How does a small protein grip a surface that offers both a strand edge, with backbone groups needing hydrogen-bond partners, and a helix where greasy and charged side chains sit together? That is the problem posed by this site on an alpha/beta hydrolase from Capnocytophaga.

Target sequence: MFCTFALIMKILYLHGLDSYLQDDRRAVLTPYGEIFAPTIDYRNAPNLFAELQKEYAEVDVLIGSSLGGLIVYYLAQKLGKPCLLFNPALTYRHEVPFNTQPNLNYRAYMQIVIGLQDDVITPWESLSVLREDMSPQQNIEIHLLNTMAHTYPIEIFEKEVKEFFEVKGGSHTGR

Starting minibinder, 72 residues: MSNKKPFYEIILAGDQAPPGEDPPFDPEVIRSAAEPFFLPGVKVEIRVERDPSYSTEKLIGYLLRIKIFKED

Folding the sequences together gives this model.
């Protein structure tokens, strides 16, 4: 059997604490590439960051929600890859067992979606972290969504994913 | 501001208003989003734009875009 391997985008998705990539959200991502969405037990993963960095070094884009968004924030910078973050848990950056230093030479596109109604991850504290990490070398776009809470409907996920892949970041991946 | 590309953007989205009415952006939300970025060495541009993705038959969707540029 001859198998033709087209160049397809490889997408890493990291869920939040006690969660997983739900079927409806996976369906939103499927048109854009091959999805790697490990279900992670964050409470029993002491070497998680190093293992993710090693296993997923060849992905083209990274997406993360809440705790997964915190990990993707640093992992994408380490790999030099574009990312899309939903309510990233930036205020908890000192409570994770890995080095949380930003890469000041990171130039890939980063799209960060923050719900102004999020009462778990305070939006203003998240902005403070992002301001501390700000560098003129960056290419960051923050979406502050007035009606978005910590949990958010599929329509927001779909809109932000479409913008990321079709308008802004996904079209510029170097694969 | 020059023709430079901003290195950082903040977008407030999801607000709507009827035709002929001002977009209902809360000035305190605008200040809270923008104020941390009023730093030496940067220029900040704030602009209201239409956003078709939040528009309906009766309401015009808007976004407020805060663009941050490296100062020359």
């Amino acid at each position: 059997m001859f198998c033709t391997f087209a160049l397809i985008m490889k997408i890493l998705y990291l869920h939040g604490l006690d969660s997983y990539l739900q079927d409806d959200r996976r369906a939103v991502l499927t048109p854009y590439g091959e999805i790697f969405a490990p279900t992670i037990d964050y409470r029993n993963a002491p070497n998680l960051f190093a293992e993710l960095q090693k296993e997923y070094a060849e992905v083209d884009v990274l997406i993360g929600s809440s705790l997964g968004g915190l990990i993707v924030y640093y992992l994408a910078q380490k790999l030099g890859k574009p990312c899309l973050l939903f309510n990233p848990a930036l205020t908890y950056r000192h409570e994770v067992p890995f080095n949380t230093q930003p890469n000041l030479n990171y130039r890939a596109y980063m799209q960060i979606v923050i719900g102004l109604q999020d009462d778990v991850i305070t939006p203003w504290e998240s902005l403070s972290v992002l301001r501390e990490d700000m560098s003129p070398q960056q290419n960051i776009e923050i979406h502050l969504l007035n009606t978005m809470a910590h949990t958010y409907p599929i329509e927001i996920f779909e809109k932000e994913v479409k913008e990321f892949f079709e308008v802004k970041g996904g079209s510029h991946t170097g694969r | 501001m020059s023709n430079k590309k901003p290195f950082y953007e903040i977008i407030l989205a999801g607000d709507q208003a009827p035709p002929g009415e001002d977009p209902p952006f809360d000035p305190e939300v605008i200040r809270s989003a923008a104020e941390p970025f009023f730093l030496p060495g940067v220029k900040v541009e704030i602009r209201v734009e239409r956003d078709p993705s939040y528009s309906t038959e009766k309401l015009i969707g808007y976004l407020l875009r805060i663009k941050i540029f490296k100062e020359d």

The binder's first strand pairs with the target's backbone from Ile140 to Asn146, while its first helix lies against the target's Trp124 and Arg131. Below, residues numbered above 100 always belong to the target, and the rest to the binder.

All structures and binding effects here are computed, so treat them as plausible estimates rather than measurements. Each candidate is built on, and compared with, the working design, meaning the best so far.

## Candidate 1

Phe7, on the binder's first strand, rests on the target's Met134, Ser135 and Pro136, while Phe37, on the helix, meets Arg131 and Met134. What does Phe7→Tyr/Phe37→Asp do to binding?

It impairs predicted binding, and no reliable pose emerges. A charge beside greasy Met134 may be costly, but the two mutations cannot be separated.

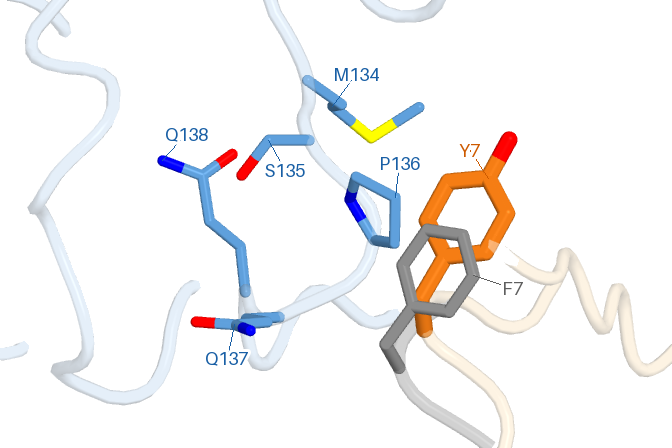
Phe7→Tyr, with the old side chain gray, the new one orange, and target residues Met134 through Gln138 blue. Dashes in these pictures mark polar contacts in a single prediction; the text counts only contacts that most of the models share.

## Candidate 2

Binder Ile10 sits against the target's Ile142 and Leu144, and Asp15 hydrogen-bonds to Asn146. Does Ile10→Leu/Asp15→Ser strengthen the hold?

No, predicted binding gets weaker, and the binder's placement is uncertain. Leucine branches farther from the backbone than isoleucine and may fit less well, though the serine could also contribute.

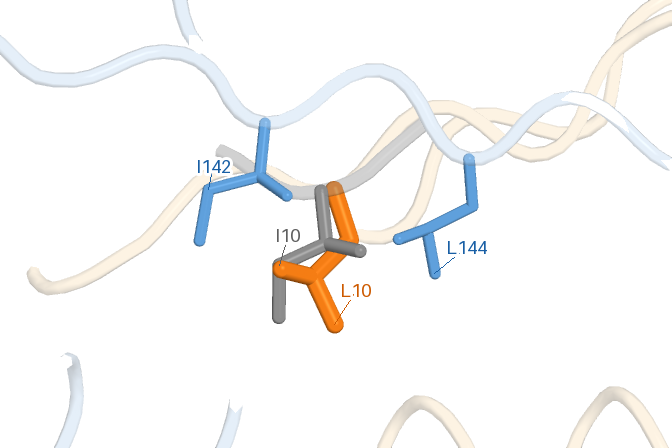
Ile10→Leu beside target Ile142 and Leu144.

## Candidate 3

Phe7→Arg/Glu9→Ala replaces the ring on the target's Met134–Pro136 loop and a strand glutamate close to the like-charged Glu141. How should binding compare with the working design?

It is likely to be greatly impaired. There is no dependable pose to inspect, but losing a hydrophobic contact at position 7 could outweigh any relief from charge repulsion.

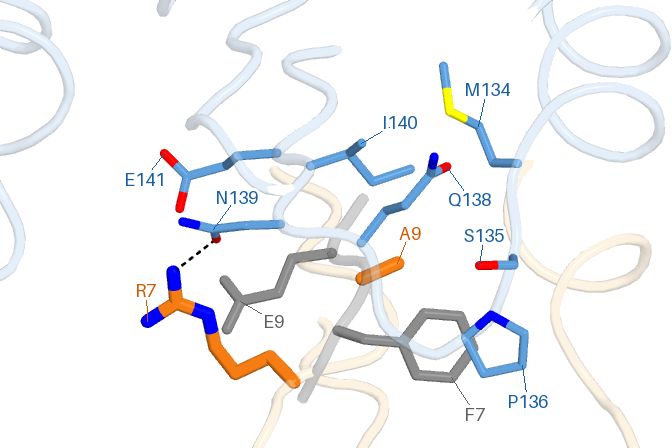
Phe7→Arg/Glu9→Ala near target Met134, Pro136, Ile140 and Glu141.

## Candidate 4

Pro36, in the binder's helix, touches the target's Arg131 and hydrogen-bonds to it through the backbone, while Ile10 covers Ile142 and Leu144. Does Ile10→Leu/Pro36→Thr count as a gain?

No, it brings a large predicted loss and an unresolved pose. Both candidates with Leu10 fare poorly, which casts suspicion on it, although neither tests it alone.

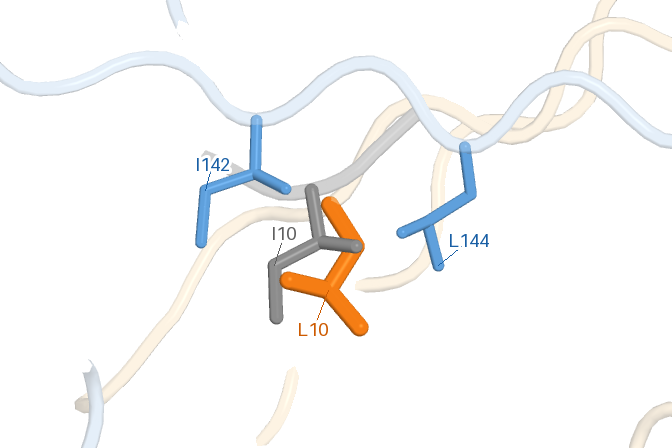
Ile10→Leu with the target's Ile142 and Leu144.

## Candidate 5

Binder Tyr8 contacts the target's Met134, Ile140 and Ile142 and hydrogen-bonds to the backbone of Leu130. Next door, Glu9 lies near Glu141. Is Tyr8→Leu/Glu9→Thr worse at binding than the working design?

No, it is predicted to be far better, and it becomes the working design. Leu8 stays on both isoleucines, and Thr9 keeps the backbone pairing without the negative charge. Less repulsion, a better-fitting hydrophobe or both may explain the gain, which comes despite losing the tyrosine's hydrogen bond and binder Arg65's salt bridge to Glu141.

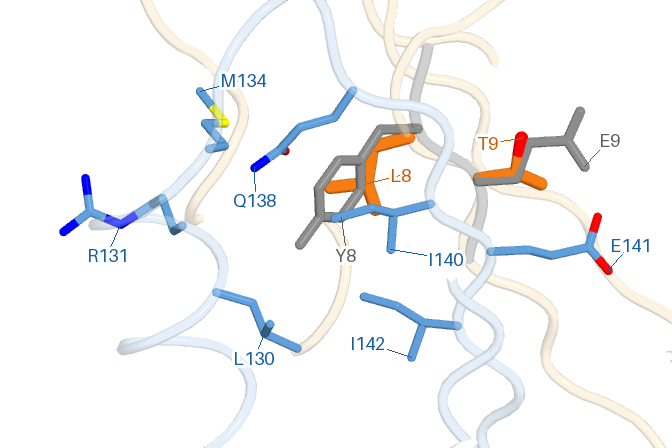
Tyr8→Leu/Glu9→Thr among target Leu130, Met134, Ile140, Glu141 and Ile142.

## Candidate 6

Binder Pro36 now only grazes the target's Arg131, and Leu39, in the following loop, brushes Arg131 and Met134. How does Pro36→Gln/Leu39→Trp affect binding?

It sharply impairs modelled binding. Trp39 reaches Met134, but Gln36 finds no lasting partner, Ile10 loses Ile142, and Ser32 loses Trp124. Accommodating the bulky tryptophan may unsettle packing elsewhere.

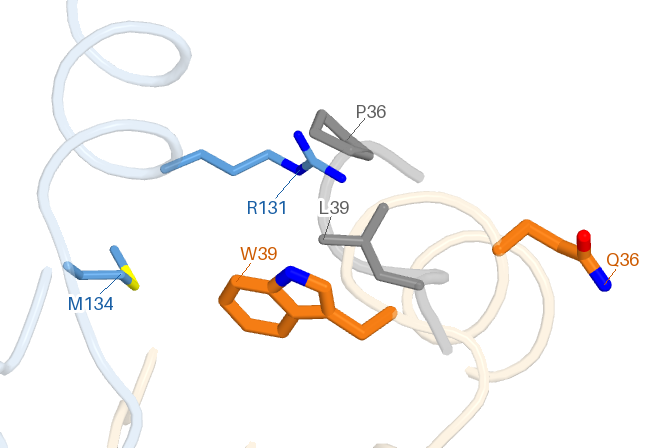
Pro36→Gln/Leu39→Trp near target Arg131 and Met134.

## Candidate 7

On the binder's pairing strand, Ile10 and Leu12 both touch the target's Leu144, and Ile10 also meets Ile142. Does Ile10→Tyr/Leu12→Val tighten the grip?

No, predicted binding is much weaker, with no trustworthy pose. Tyrosine may be too large for this patch, and the shorter valine may give up some packing.

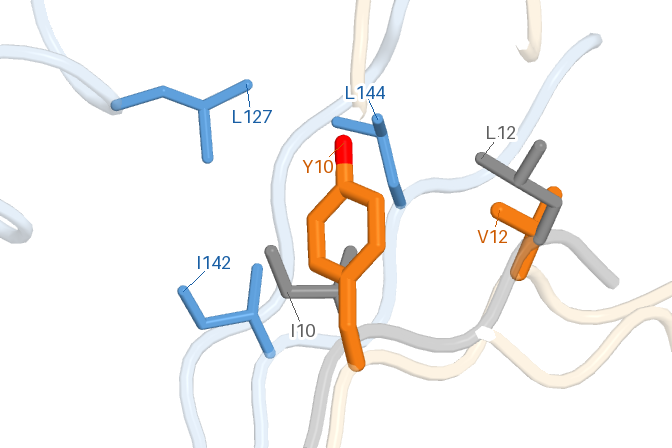
Ile10→Tyr/Leu12→Val beside target Leu127, Ile142 and Leu144.

## Candidate 8

Asp15→Tyr replaces the side chain on the binder's second strand that hydrogen-bonds to the target's Asn146. What is the expected outcome?

Binding likely improves, and Tyr15 joins the working design. The tyrosine lies against Asn146, and contacts appear farther away, including Leu8 with Met134 and Phe37 with Leu127. This mutation stands alone and earns the credit, perhaps because a broad ring offers more than a hydrogen bond for which water competes.

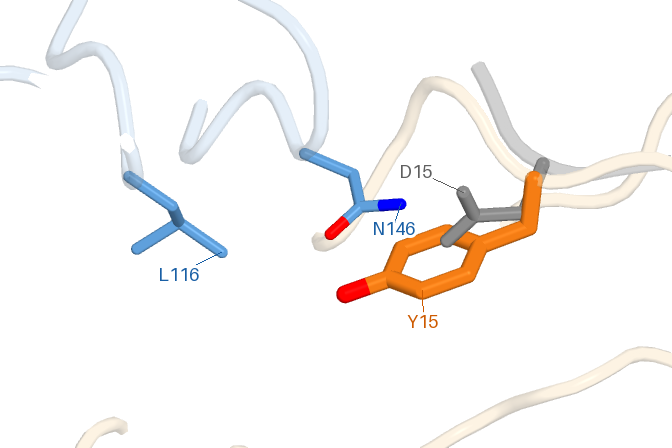
Asp15→Tyr with target Leu116 and Asn146.

## Candidate 9

Binder Phe7 touches the target's Pro136 and pairs with Ile140's backbone, while Phe37 now spans Leu127, Arg131 and Met134. Should Phe7→Val/Phe37→Gln be considered a gain?

No, predicted binding falls steeply. Val7 keeps Pro136 but loses the backbone pairing, and Gln37 makes only a backbone hydrogen bond to Arg131. Pro36 and Leu39 also lose interactions with that arginine. Removing both rings probably strips away too much hydrophobic surface.

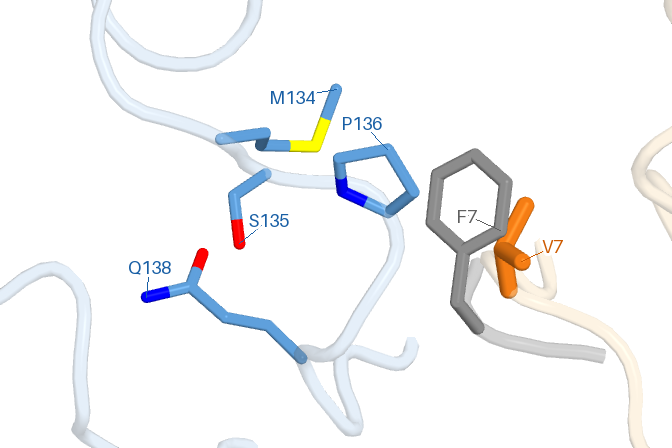
Phe7→Val beside target Met134, Ser135, Pro136 and Gln138.

## Candidate 10

Binder Ile11 lies across the target's Glu141 and His143, and loop residue Tyr54 skims Leu145 and Lys159. Does Ile11→Leu/Tyr54→Asp bind worse?

No, it is predicted to be about equivalent and is not carried forward. Leu11 retains His143 and the backbone pairing. Binder Asp51 gains a salt bridge, and Ser53 a hydrogen bond, to Lys159, but such polar contacts may be worth little in water.

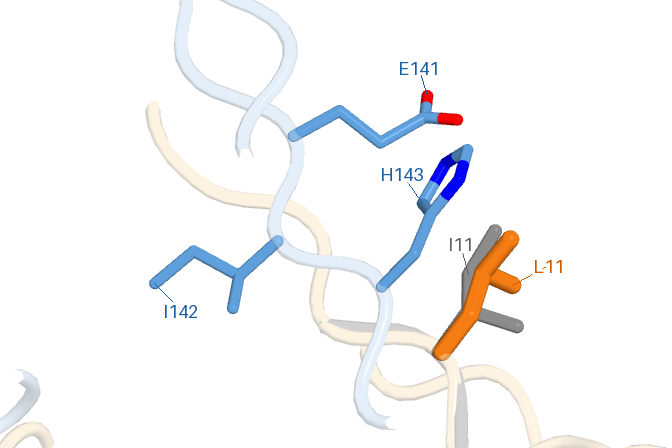
Ile11→Leu alongside target Glu141, Ile142 and His143.

## Candidate 11

Binder Ala13 pairs through its backbone with the target's Leu144 and Asn146, and Phe37 covers Leu127, Arg131 and Met134. What happens to binding with Ala13→Leu/Phe37→Tyr?

It is severely impaired in the prediction. The binder shifts, neither new residue keeps a stable contact, and Ile10 leaves Ile142. Extra bulk at position 13 or a hydroxyl in the greasy patch at 37 could each be responsible.

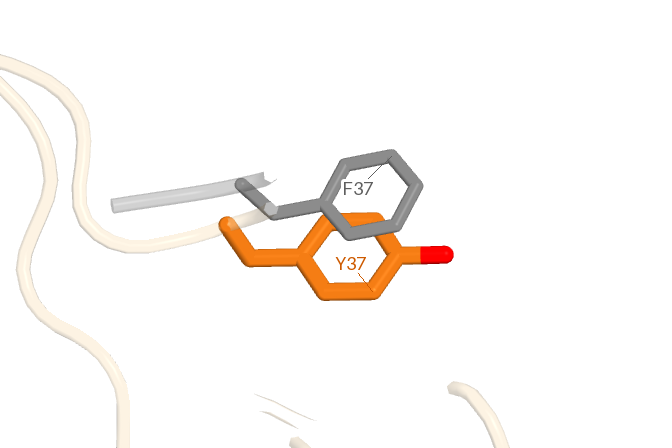
Phe37→Tyr, with the old binder laid onto the new pose and no target residue close enough to draw.

## Candidate 12

On the binder's helix, Ala33 scarcely reaches the target's Trp124, Leu127 and Leu144, while Pro36 contacts Arg131. Does Ala33→Ile/Pro36→Leu strengthen the hold?

Yes, predicted binding strengthens, and both mutations enter the working design. Ile33 bridges Trp124 and Leu144, while Leu36 meets Trp124 and Leu127 and keeps the backbone hydrogen bond to Arg131. Binder Val29 also settles onto Trp124. The larger hydrophobes plausibly fill spare room, and removing proline may suit the helix.

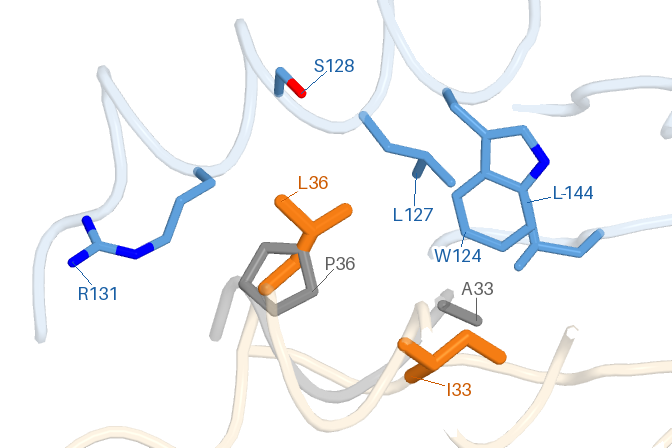
Ala33→Ile/Pro36→Leu among target Trp124, Leu127, Arg131 and Leu144.

## Candidate 13

Asp22→Glu/Ser53→Asp changes two binder loop residues, the first without a regular target partner and the second touching Lys159. What should we expect?

Binding is likely comparable, so the working design stays. Glu22 remains unengaged, and Asp53 forms a salt bridge with Lys159. The cost of pulling water away from both charges may cancel their attraction.

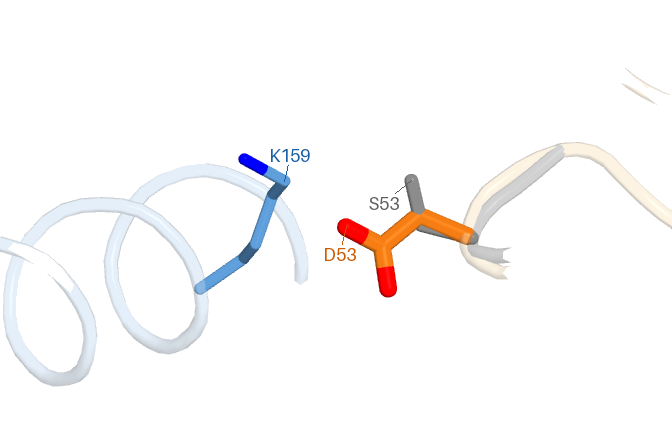
Ser53→Asp beside target Lys159.

## Candidate 14

Binder Phe7 lines the target's loop at Met134, Ser135, Pro136 and Gln138, and Val29 touches Leu116 and Trp124. Is Phe7→Ile/Val29→Glu a gain?

No, the predicted effect is neutral, and the pair is set aside. Ile7 holds Met134 and Pro136, though the backbone pairing with Ile140 goes, and Glu29 still meets Trp124. A sizeable hydrophobe can apparently stand in for the ring here.

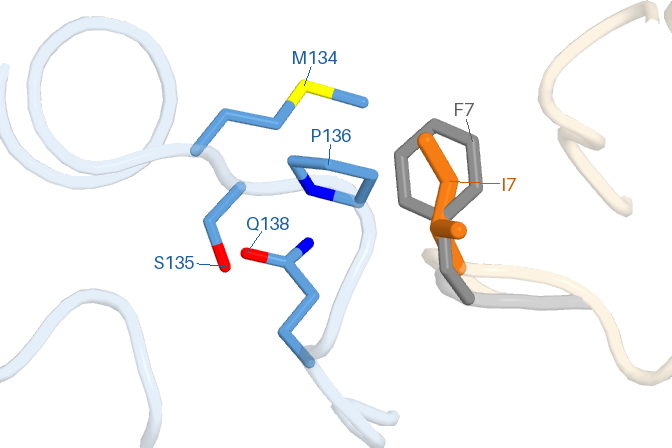
Phe7→Ile with target Met134, Ser135, Pro136 and Gln138.

## Candidate 15

Binder Ile11 rests on the target's Glu141 and His143, and Ser53 on Lys159. Is Ile11→Asn/Ser53→Asp a poorer binder?

No, computed binding is about equal, and nothing is carried forward. Asn11 hydrogen-bonds to His143, and Asp53 again pairs with Lys159. Isoleucine, leucine and asparagine all preserve the backbone hydrogen bonds at position 11, which may matter more than the side chain.

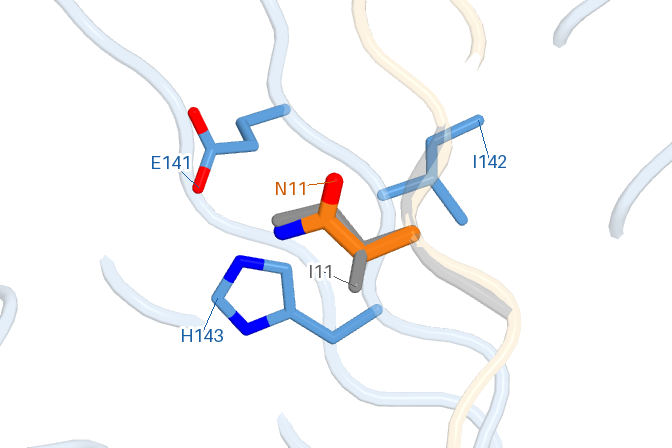
Ile11→Asn alongside target Glu141, Ile142 and His143.

## Candidate 16

Asn3, near the binder's amino terminus, has no persistent contact with the target. What does Asn3→Lys do to binding?

It has essentially no predicted effect and is not kept. The lysine finds no partner either, presumably because it lies away from the interface.

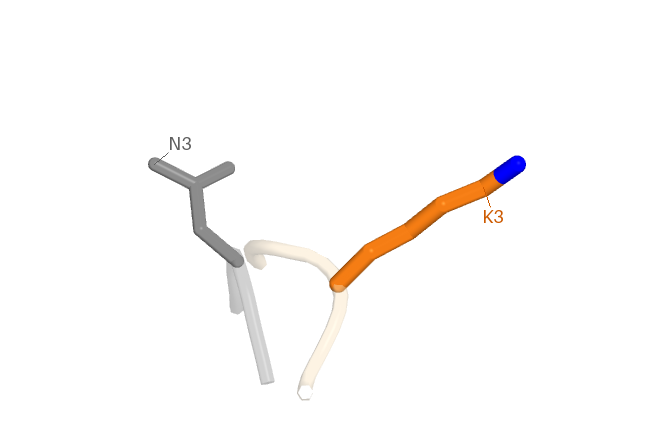
Asn3→Lys, with no target residue near enough to show.

## Candidate 17

Ser32, on the binder's helix, leans on the target's Trp124. Does Ser32→Trp firm up the grip?

No, predicted binding stays roughly where it was, and serine remains. Trp32 contacts Trp124, but Ile33 and Leu36 both lose touch with it, so the new ring seems to trade one kind of packing for another.

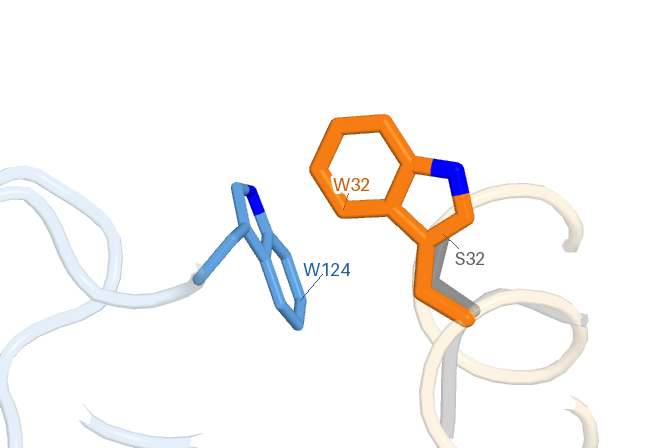
Ser32→Trp next to target Trp124.

## Candidate 18

Binder Gly14 lightly touches the target's Asn146 and Thr147, and Tyr54 hydrogen-bonds to Thr147. How is Gly14→Glu/Tyr54→Gln expected to compare?

Binding is likely similar, leaving the working design unchanged. Glu14 lies along Leu145, Asn146 and Thr147 and hydrogen-bonds to the backbone from Asn146 to Met148, while Gln54 disengages. That loss, or the cost of dehydrating glutamate, may offset the new bonds.

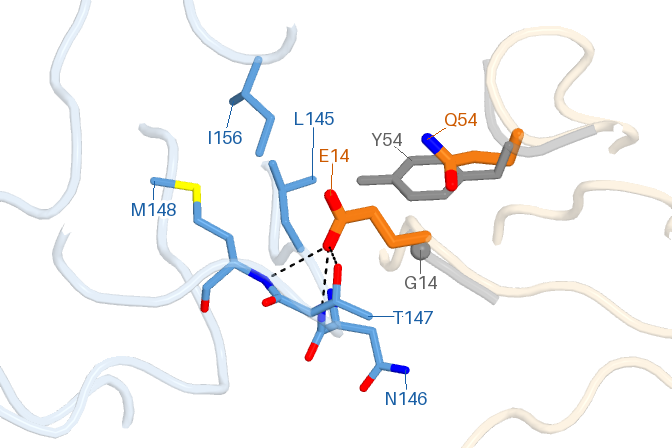
Gly14→Glu/Tyr54→Gln near target Leu145, Asn146, Thr147, Met148 and Ile156.

## What this target wants

The best design overall is candidate 12, which carries Tyr8→Leu/Glu9→Thr/Asp15→Tyr/Ala33→Ile/Pro36→Leu. Its interface is modelled with confidence, and it is predicted to bind far better than the start.

Final sequence: MSNKKPFLTIILAGYQAPPGEDPPFDPEVIRSIAELFFLPGVKVEIRVERDPSYSTEKLIGYLLRIKIFKED

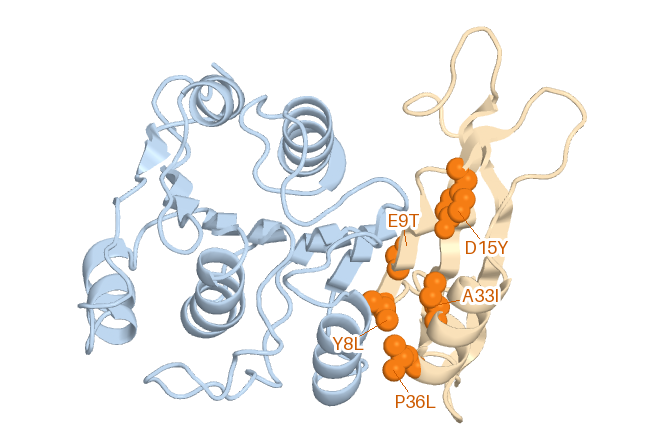
The final complex, with the target pale blue, the binder pale orange, and side chains that differ from the start as orange spheres.

The predictions favor a binder strand whose positions 7, 9, 11 and 13 pair with the target's backbone from Ile140 to Asn146. Along it, they favor a substantial hydrophobe at 7, leucine at 8 together with uncharged threonine at 9, and keeping isoleucine at 10 and alanine at 13. Position 11 is more forgiving, and tyrosine at 15 suits the target's Asn146.

On the binder's helix, they favor isoleucine at 33 with leucine at 36, plus phenylalanine at 37, together covering the target's Trp124, Leu127, Arg131, Met134 and Leu144.

They argue against more polar residues at 7 and 37, reshaping position 10, and added bulk at 13 or 39, although each warning comes from paired mutations. Extra salt bridges to the target's Lys159 and hydrogen bonds around Thr147 bring no clear predicted benefit. The priority they suggest is intact strand pairing with well-fitted hydrophobic side chains beside it.